Side-chain changes in a minibinder against the RNase III domain of Wigglesworthia ribonuclease 3

The surface that the binder covers is a largely helical, hydrophobic face of the RNase III domain of ribonuclease 3 from Wigglesworthia glossinidia brevipalpis. Isoleucines, leucines and aromatic residues make up much of it, alongside lysines, glutamates and a short loop. The binder is a 64-residue protein of three helices, the first of which lies along this face.

Target sequence: FNKLQKKMGYLFHNNIILKQALTHRSFSSKNNERLEFLGDSILNYIISDALYNNFTNIPEGKLSQMRSYLVRGNTLAEIAREFCLGDYLILGIGEVKTGGKNRDSILSNAMEAIIGGIFLDSN

Starting binder sequence: SLKSRAGAFRIIATYLIVHALEDLGDTEAALKFLEKLERIAAAEPDKDYEEQKEIFARIRRRIQ

Predicted starting complex, target first:
Amino acid sequence: FNKLQKKMGYLFHNNIILKQALTHRSFSSKNNERLEFLGDSILNYIISDALYNNFTNIPEGKLSQMRSYLVRGNTLAEIAREFCLGDYLILGIGEVKTGGKNRDSILSNAMEAIIGGIFLDSN
Amino acid sequence: SLKSRAGAFRIIATYLIVHALEDLGDTEAALKFLEKLERIAAAEPDKDYEEQKEIFARIRRRIQ
Repeated sequence: FNKLQKKMGYLFHNNIILKQALTHRSFSSKNNERLEFLGDSILNYIISDALYNNFTNIPEGKLSQMRSYLVRGNTLAEIAREFCLGDYLILGIGEVKTGGKNRDSILSNAMEAIIGGIFLDSN
Repeated sequence: SLKSRAGAFRIIATYLIVHALEDLGDTEAALKFLEKLERIAAAEPDKDYEEQKEIFARIRRRIQ
């Protein structure tokens, strides 16, 4: 996990949270779905803050369009691939056999779950 | 605290915004945005500065 944490710029105090964020529902009932729910809100905050501070002459309607584009699942999946996140996913055998490591929805959900995990672990 | 998580969230936001600018074909805007963040990080270095610098260098290599 150290290599993944260095790429993200965050070192977890509680590695159980990181492991749960990487756990797909196909593997365990104790999985990343609740962290994803939390992470969705945190991600929207992160992007709103970045857009507000870096694009000061852009009207609200355009900022909202930019945010919607940035938080899309395929965009998040590409960032997950930058982190090689697929190599750390904990998937059930059926998901492994169907190539779940590289599926946009699984990668994007794990990315949001990690964001939620960082929020909880850093509190 | 917000400060202990700020570096990670900045990195995620940087990846997303750079990726979007590249996807729109505006490499110059992507490099300009990254350059701005490098300056901000260098002006107020925190405990995560060395890691941020390496990550920004990795993003820069991907753009180029």

Every structure and binding outcome described here comes from computation rather than experiment. Each variant is made from, and compared with, the baseline, meaning the best design up to that point.

The first variant changes histidine 19 to glutamine in the binder's first helix, and predicted binding is about the same. The histidine rests against target Glu78 and Ile79, whereas the glutamine only grazes these and Thr75. The ring's packing seems to add little here, and the starting design remains the baseline.

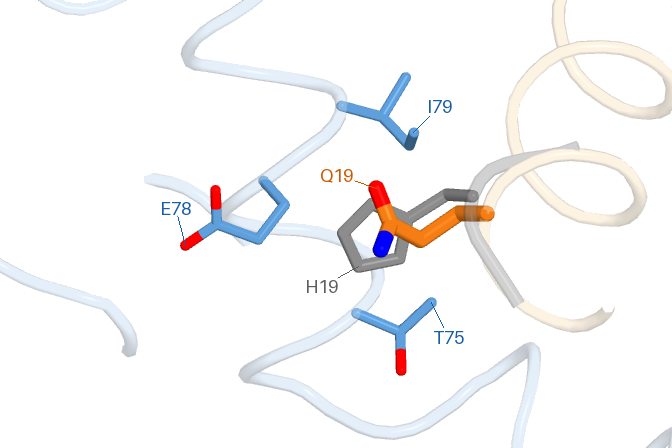
Histidine 19 to glutamine beside target Thr75, Glu78 and Ile79, with the old side chain in gray, the new one in orange and target residues in blue. Each close-up shows one of several predicted models, with close polar atoms joined by dashes; some don't hold up in repeat predictions, and the text doesn't count them.

Changing serine 1 to glutamine, at the binder's amino terminus, is predicted to be harmless but brings no gain and is not kept. A backbone-to-backbone hydrogen bond with target Ser122 disappears, and the glutamine finds no lasting partner. That terminal bond therefore appears dispensable.

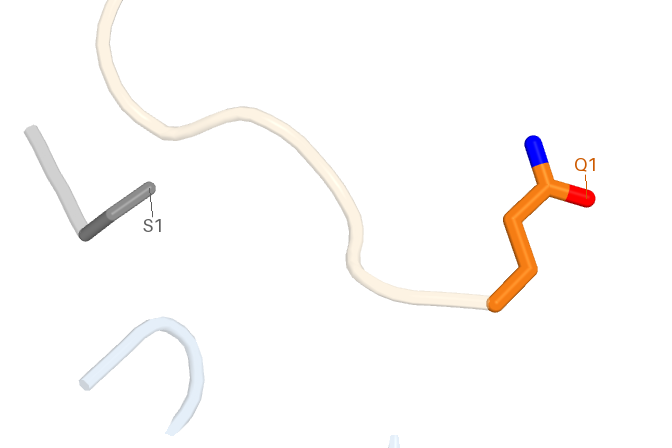
Serine 1 to glutamine, with the old binder laid onto the new pose and no target residue near enough to draw.

With alanine 20 changed to methionine in the first helix, the modelled interface improves greatly. Alanine reaches only target Tyr69, while methionine lies against Met66, Tyr69 and Leu70. Its long, flexible, nonpolar side chain probably fills hydrophobic space that a methyl group leaves open. Elsewhere, binder Leu2 meets target Leu11, and binder Glu51 meets target Lys3 and Lys7. This variant becomes the baseline.

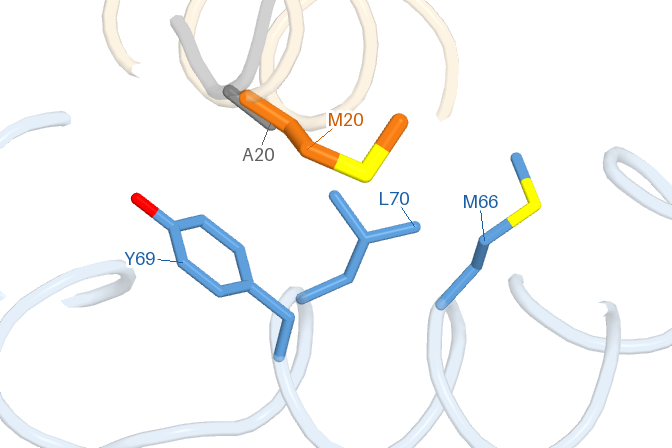
Alanine 20 to methionine, with target Met66, Tyr69 and Leu70.

In the second helix, lysine 36 to glutamine leaves predicted binding essentially unchanged. Either residue forms a hydrogen bond with target Asn54, which suggests that this contact does not need a positive charge. The baseline keeps Lys36.

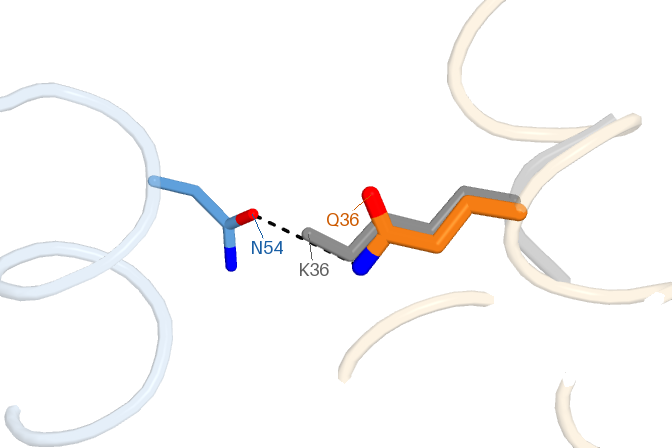
Lysine 36 to glutamine, next to target Asn54.

The next variant combines alanine 8 to leucine in the first helix with arginine 58 to tyrosine in the third, and is far less likely to bind, by the model. Binder Leu8 keeps the contact with target Tyr10 and adds Ile118, but its neighbour Phe9 loses target Ile115 and Ile118. Binder Arg58 forms a salt bridge with target Glu82 and a hydrogen bond to its backbone, and the tyrosine replaces neither. Crowding, the lost charge pair or both could be responsible, and neither change is kept.

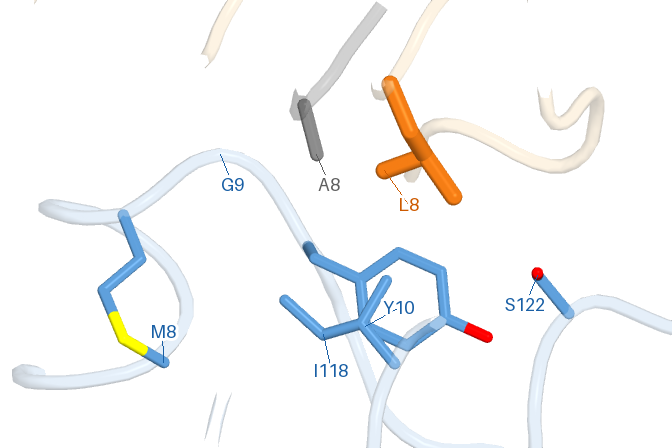
Alanine 8 to leucine among target Met8, Gly9, Tyr10, Ile118 and Ser122.

Leucine 2 to methionine, at the start of the first helix, makes no appreciable difference to the prediction. The leucine sits against target Leu11, which the methionine hardly reaches, so this contact seems to matter little. Leu2 stays in the binder.

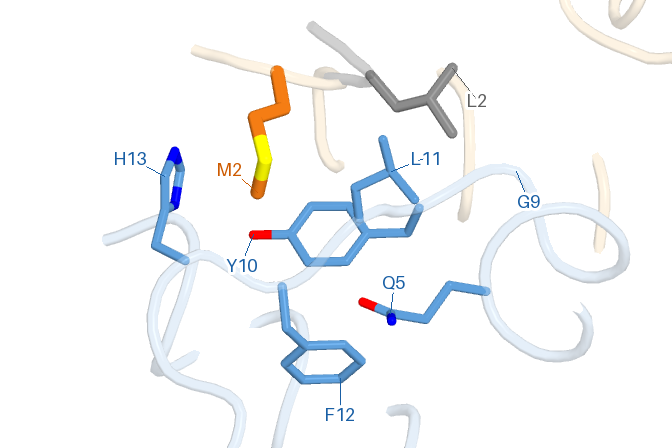
Leucine 2 to methionine near target Gln5 and the stretch from Gly9 to His13.

Predicted binding is weaker when alanine 13, in the middle of the first helix, is changed to tryptophan. The alanine lies just within reach of target Ile46, Ile47 and Ala50. The tryptophan presses on Ala50, while binder Leu2 parts from target Leu11. The indole may be too bulky for a place where the two proteins approach closely, and the alanine is retained.

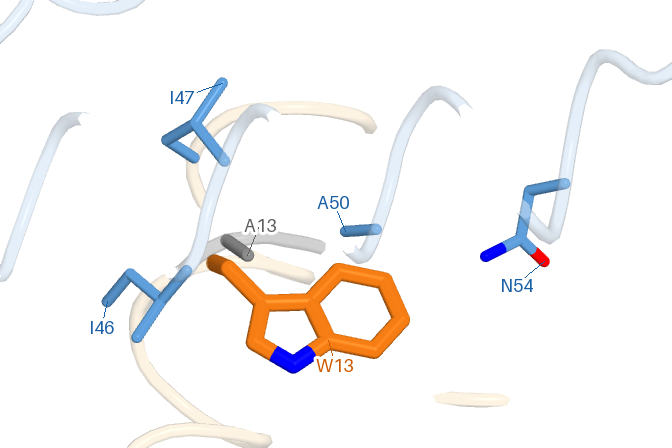
Alanine 13 to tryptophan, with target Ile46, Ile47, Ala50 and Asn54.

Serine 4 to glutamate in the first helix, together with aspartate 48 to glycine in the loop before the third, is predicted to be helpful. Where the serine only brushes target Tyr10, the glutamate lies against it and forms a hydrogen bond with target His13. Position 48 stays in marginal contact with target Lys6, but its surroundings shift: binder Lys47 settles on target Gly9 and Leu11, and binder Gln52 bonds to the backbone of target Lys6. Binder Leu2 and Glu51 lose their packing. The longer polar side chain and a more flexible loop are both plausible causes, and both changes enter the baseline.

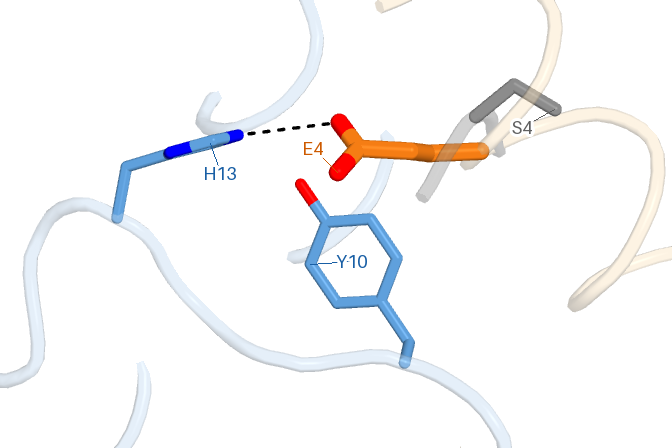
Serine 4 to glutamate, with target Tyr10 and His13.

The modelled interface is no better or worse after leucine 21 is changed to phenylalanine in the first helix. The leucine has no consistent partner, while the ring reaches target Phe55. Other packing is lost, including that of binder Ile17 on target Leu51, which may offset the addition. The change is set aside.

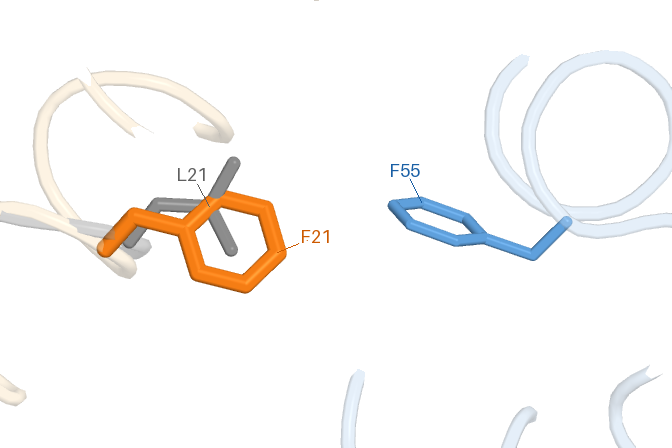
Leucine 21 to phenylalanine, beside target Phe55.

Back in the loop, glycine 48 to leucine is predicted to be harmless, though it is not adopted. The leucine itself holds no contact with the target. Binder Lys47 loses its packing and Gln52 its hydrogen bond, while binder Tyr49 and Glu51 meet target Lys6 and Lys7, respectively. This region seems able to adopt comparable alternative arrangements, with no strict need for glycine.

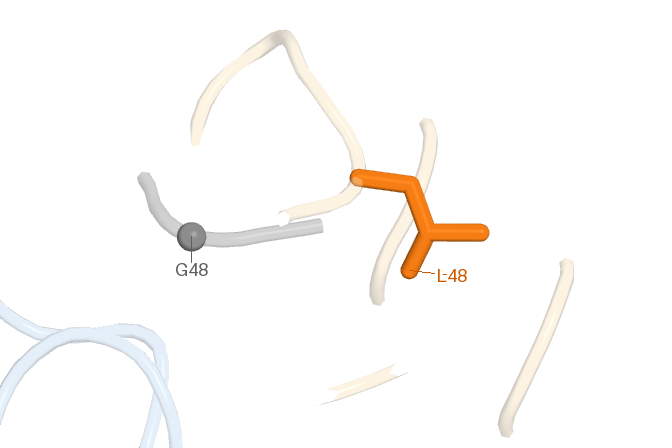
Glycine 48 to leucine, with the old binder superimposed on the new pose and no target residue close enough to show.

Changing phenylalanine 33 to threonine in the second helix leaves the design about as likely to bind, by the model. The ring covers target Asn54 and Phe55, and the threonine engages neither. That packing can apparently be given up in this setting, although the baseline keeps Phe33.

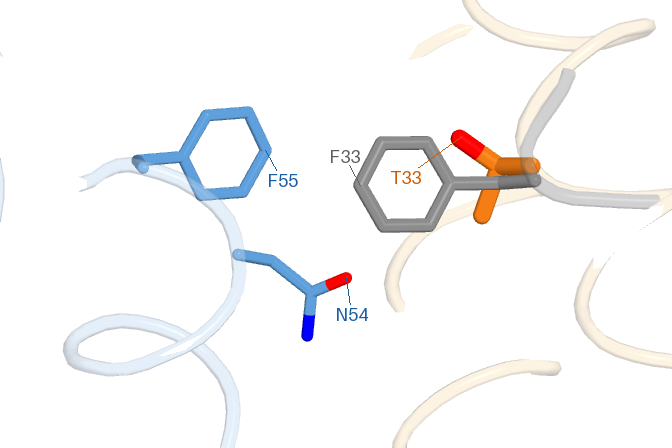
Phenylalanine 33 to threonine, with target Asn54 and Phe55.

At the same position, phenylalanine 33 to leucine weakens predicted binding and is not kept. The leucine only skims target Asn54, and binder Ile59 loses target Glu82. Loss of the ring cannot be the whole reason, since threonine is tolerated, and the contacts do not explain the difference.

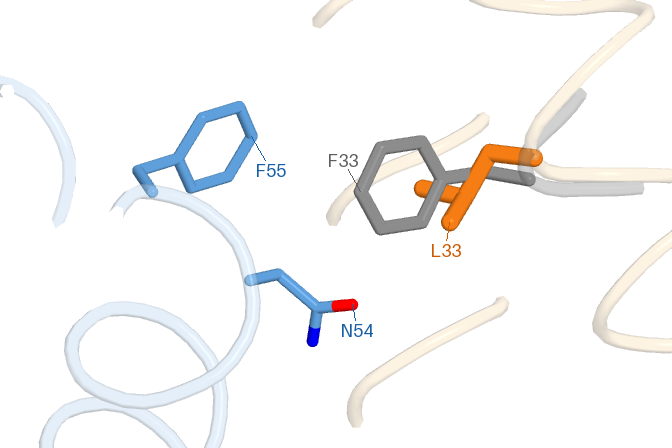
Phenylalanine 33 to leucine, with target Asn54 and Phe55.

Isoleucine 11 to leucine, in the first helix, makes the design more likely to bind, by the model. The isoleucine makes only glancing contact with target Met8 and Gly9, whereas the leucine fits against Gly9. Moving the branch point outward may let the side chain lie closer to the backbone that a glycine leaves exposed, and leucine generally suits a helix better. Binder Ala8 also gains target Ile118, and binder Glu51 regains target Lys7. The change is carried forward.

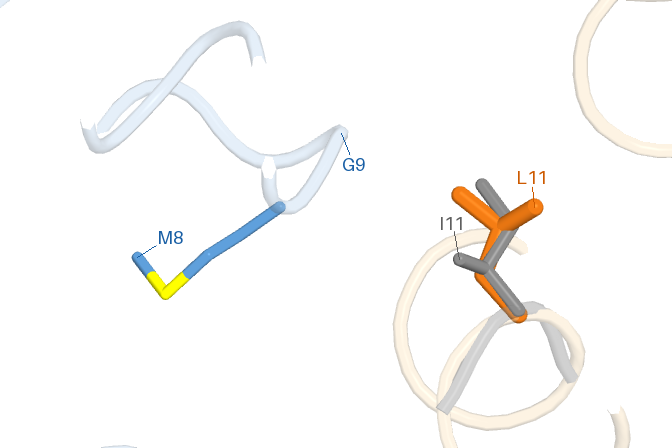
Isoleucine 11 to leucine, beside target Met8 and Gly9.

When phenylalanine 33 to leucine is repeated on this baseline, the modelled interface deteriorates sharply. Packing on target Asn54 and Phe55 again dwindles to a light touch on Asn54. In both leucine variants binder Ile17 picks up target Ala50, which hints at a shift in how the helices sit but does not establish a cause. Phe33 remains.

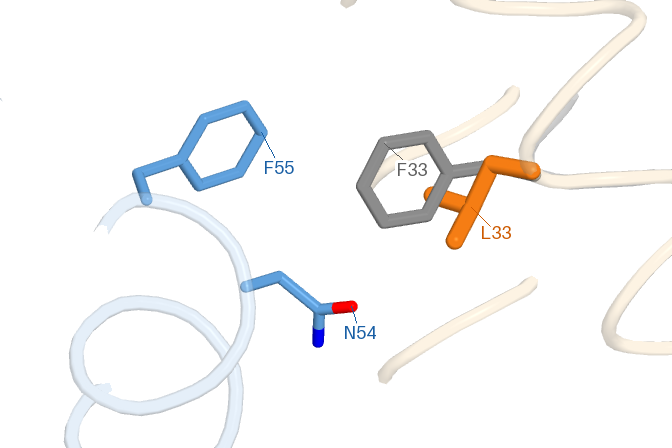
Phenylalanine 33 to leucine in the binder carrying Leu11, with target Asn54 and Phe55.

Pairing histidine 19 to glutamine with isoleucine 55 to valine, in the third helix, is predicted to be harmful. The glutamine again loosens the contact with target Ile79. Binder Ile55 spans target Lys7, Glu82 and Phe83, of which the shorter valine holds only Glu82. Because the glutamine alone is neutral in the starting design, the valine is the likelier cause, although it is not tested separately. The baseline is unchanged.

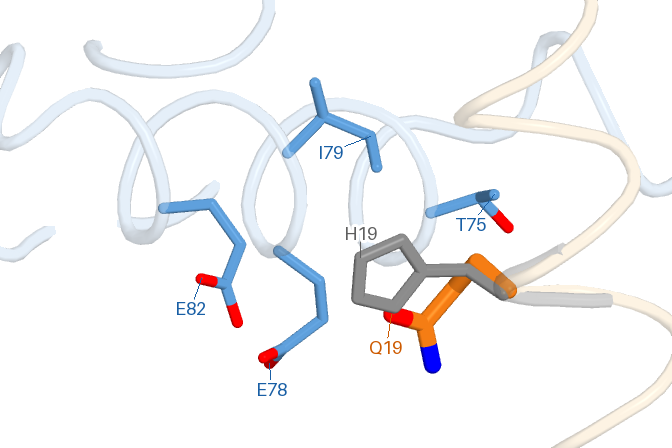
Histidine 19 to glutamine, with target Thr75, Glu78, Ile79 and Glu82.

With phenylalanine 9 to tryptophan and tyrosine 15 to tryptophan, both in the first helix, predicted binding is much weaker. Binder Phe9 nestles among target Ile42, Ile46, Ile115, Ile118 and Phe119. Its replacement loses Ile115, as does binder Ile12. Binder Trp15 keeps the tyrosine's contacts with target Ile79 and Phe83 and adds Glu82. The larger rings may keep the helix from seating closely, but this variant cannot separate their effects. Both are discarded.

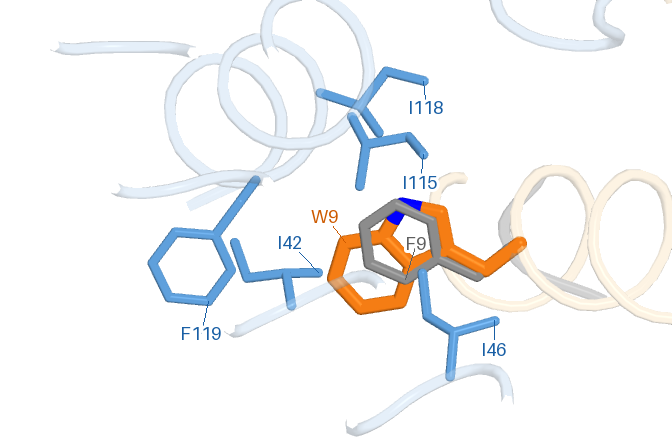
Phenylalanine 9 to tryptophan among target Ile42, Ile46, Ile115, Ile118 and Phe119.

In the third helix, glutamine 52 to glutamate is predicted to be very harmful. The glutamine lies against target Lys7 and forms a hydrogen bond with the backbone of Lys6, while the glutamate keeps no stable contact despite those nearby positive charges. A likely reason is that an amide can donate a hydrogen bond to a backbone carbonyl and a carboxylate cannot. Hydrogen bonds from binder Ser1, Glu4 and Arg5 are also lost, suggesting a wider shift. Gln52 is retained.

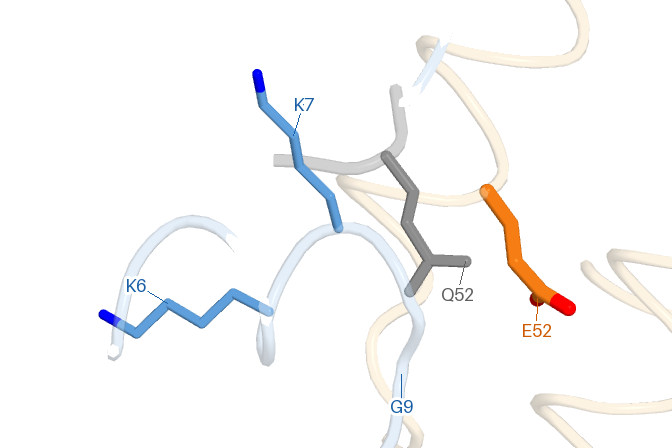
Glutamine 52 to glutamate, near target Lys6, Lys7 and Gly9.

Methionine 20 to serine, made with aspartate 46 to methionine in the loop, leaves the design far less likely to bind, by the model. The serine keeps target Tyr69 but gives up Met66 and Leu70, and position 46 loses only a faint contact with target Leu11. The result agrees with the earlier comparison of alanine and methionine at position 20, though the loop change may contribute. Neither is carried forward.

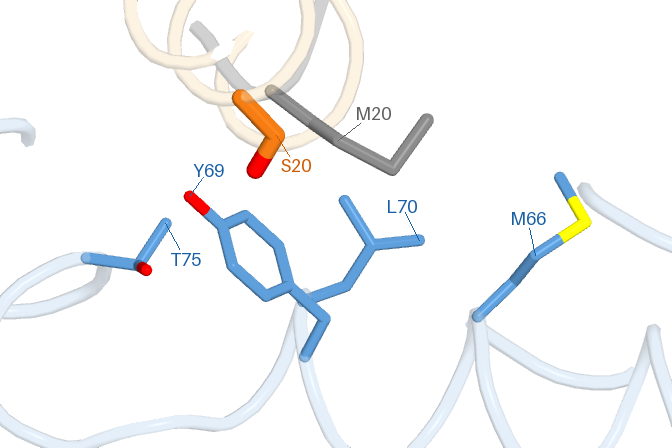
Methionine 20 to serine, with target Met66, Tyr69, Leu70 and Thr75.

On its own, phenylalanine 9 to tryptophan makes predicted binding weaker and is not adopted. The contact with target Ile115 is again lost, and binder Ala8 leaves target Ile118, so the pocket seems better matched to the smaller ring. The penalty is milder than with both tryptophans, implying that the change at position 15 adds harm in that pair.

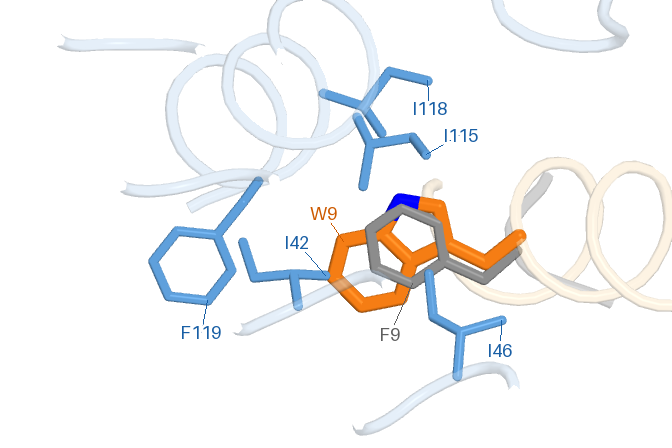
Phenylalanine 9 to tryptophan as a single change, with target Ile42, Ile46, Ile115, Ile118 and Phe119.

The best design overall carries serine 4 to glutamate, isoleucine 11 to leucine, alanine 20 to methionine and aspartate 48 to glycine. Its predicted binding is far stronger than that of the starting design, and its interface is modelled with confidence.

Final binder sequence: SLKERAGAFRLIATYLIVHMLEDLGDTEAALKFLEKLERIAAAEPDKGYEEQKEIFARIRRRIQ

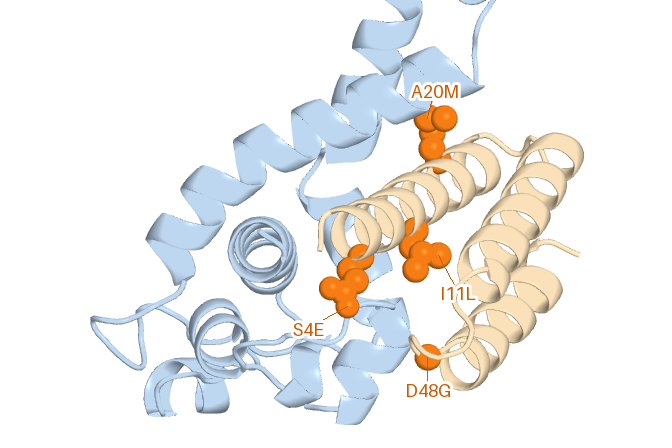
The whole final complex, with the target in pale blue, the binder in pale orange and the side chains that differ from the start as orange spheres.

Against this target, the predictions favor a first helix whose nonpolar side chains are closely matched in size to the surface beneath them. The clearest preference is for a long hydrophobic residue, methionine, at binder position 20, against target Met66, Tyr69 and Leu70. Phenylalanine at position 9 suits the isoleucine-rich pocket, leucine at 11 suits the loop at target Gly9, and position 13 is better left small. Binder Ile12, Tyr15, Leu16 and Ile17 complete this face, although none is varied alone.

Around that core, the predictions favor a hydrogen-bond donor, glutamine, at binder position 52, and glutamate at 4 together with glycine at 48. Paired changes give more tentative support to Ile55 and to Arg58 opposite target Glu82. Binder positions 1, 2, 19, 21 and 36 tolerate the single replacements tried, and position 33 accepts phenylalanine or threonine. The choices to avoid, by the model, are a short side chain at 20, tryptophan at 9 or 13 and probably at 15, leucine at 33 and glutamate at 52.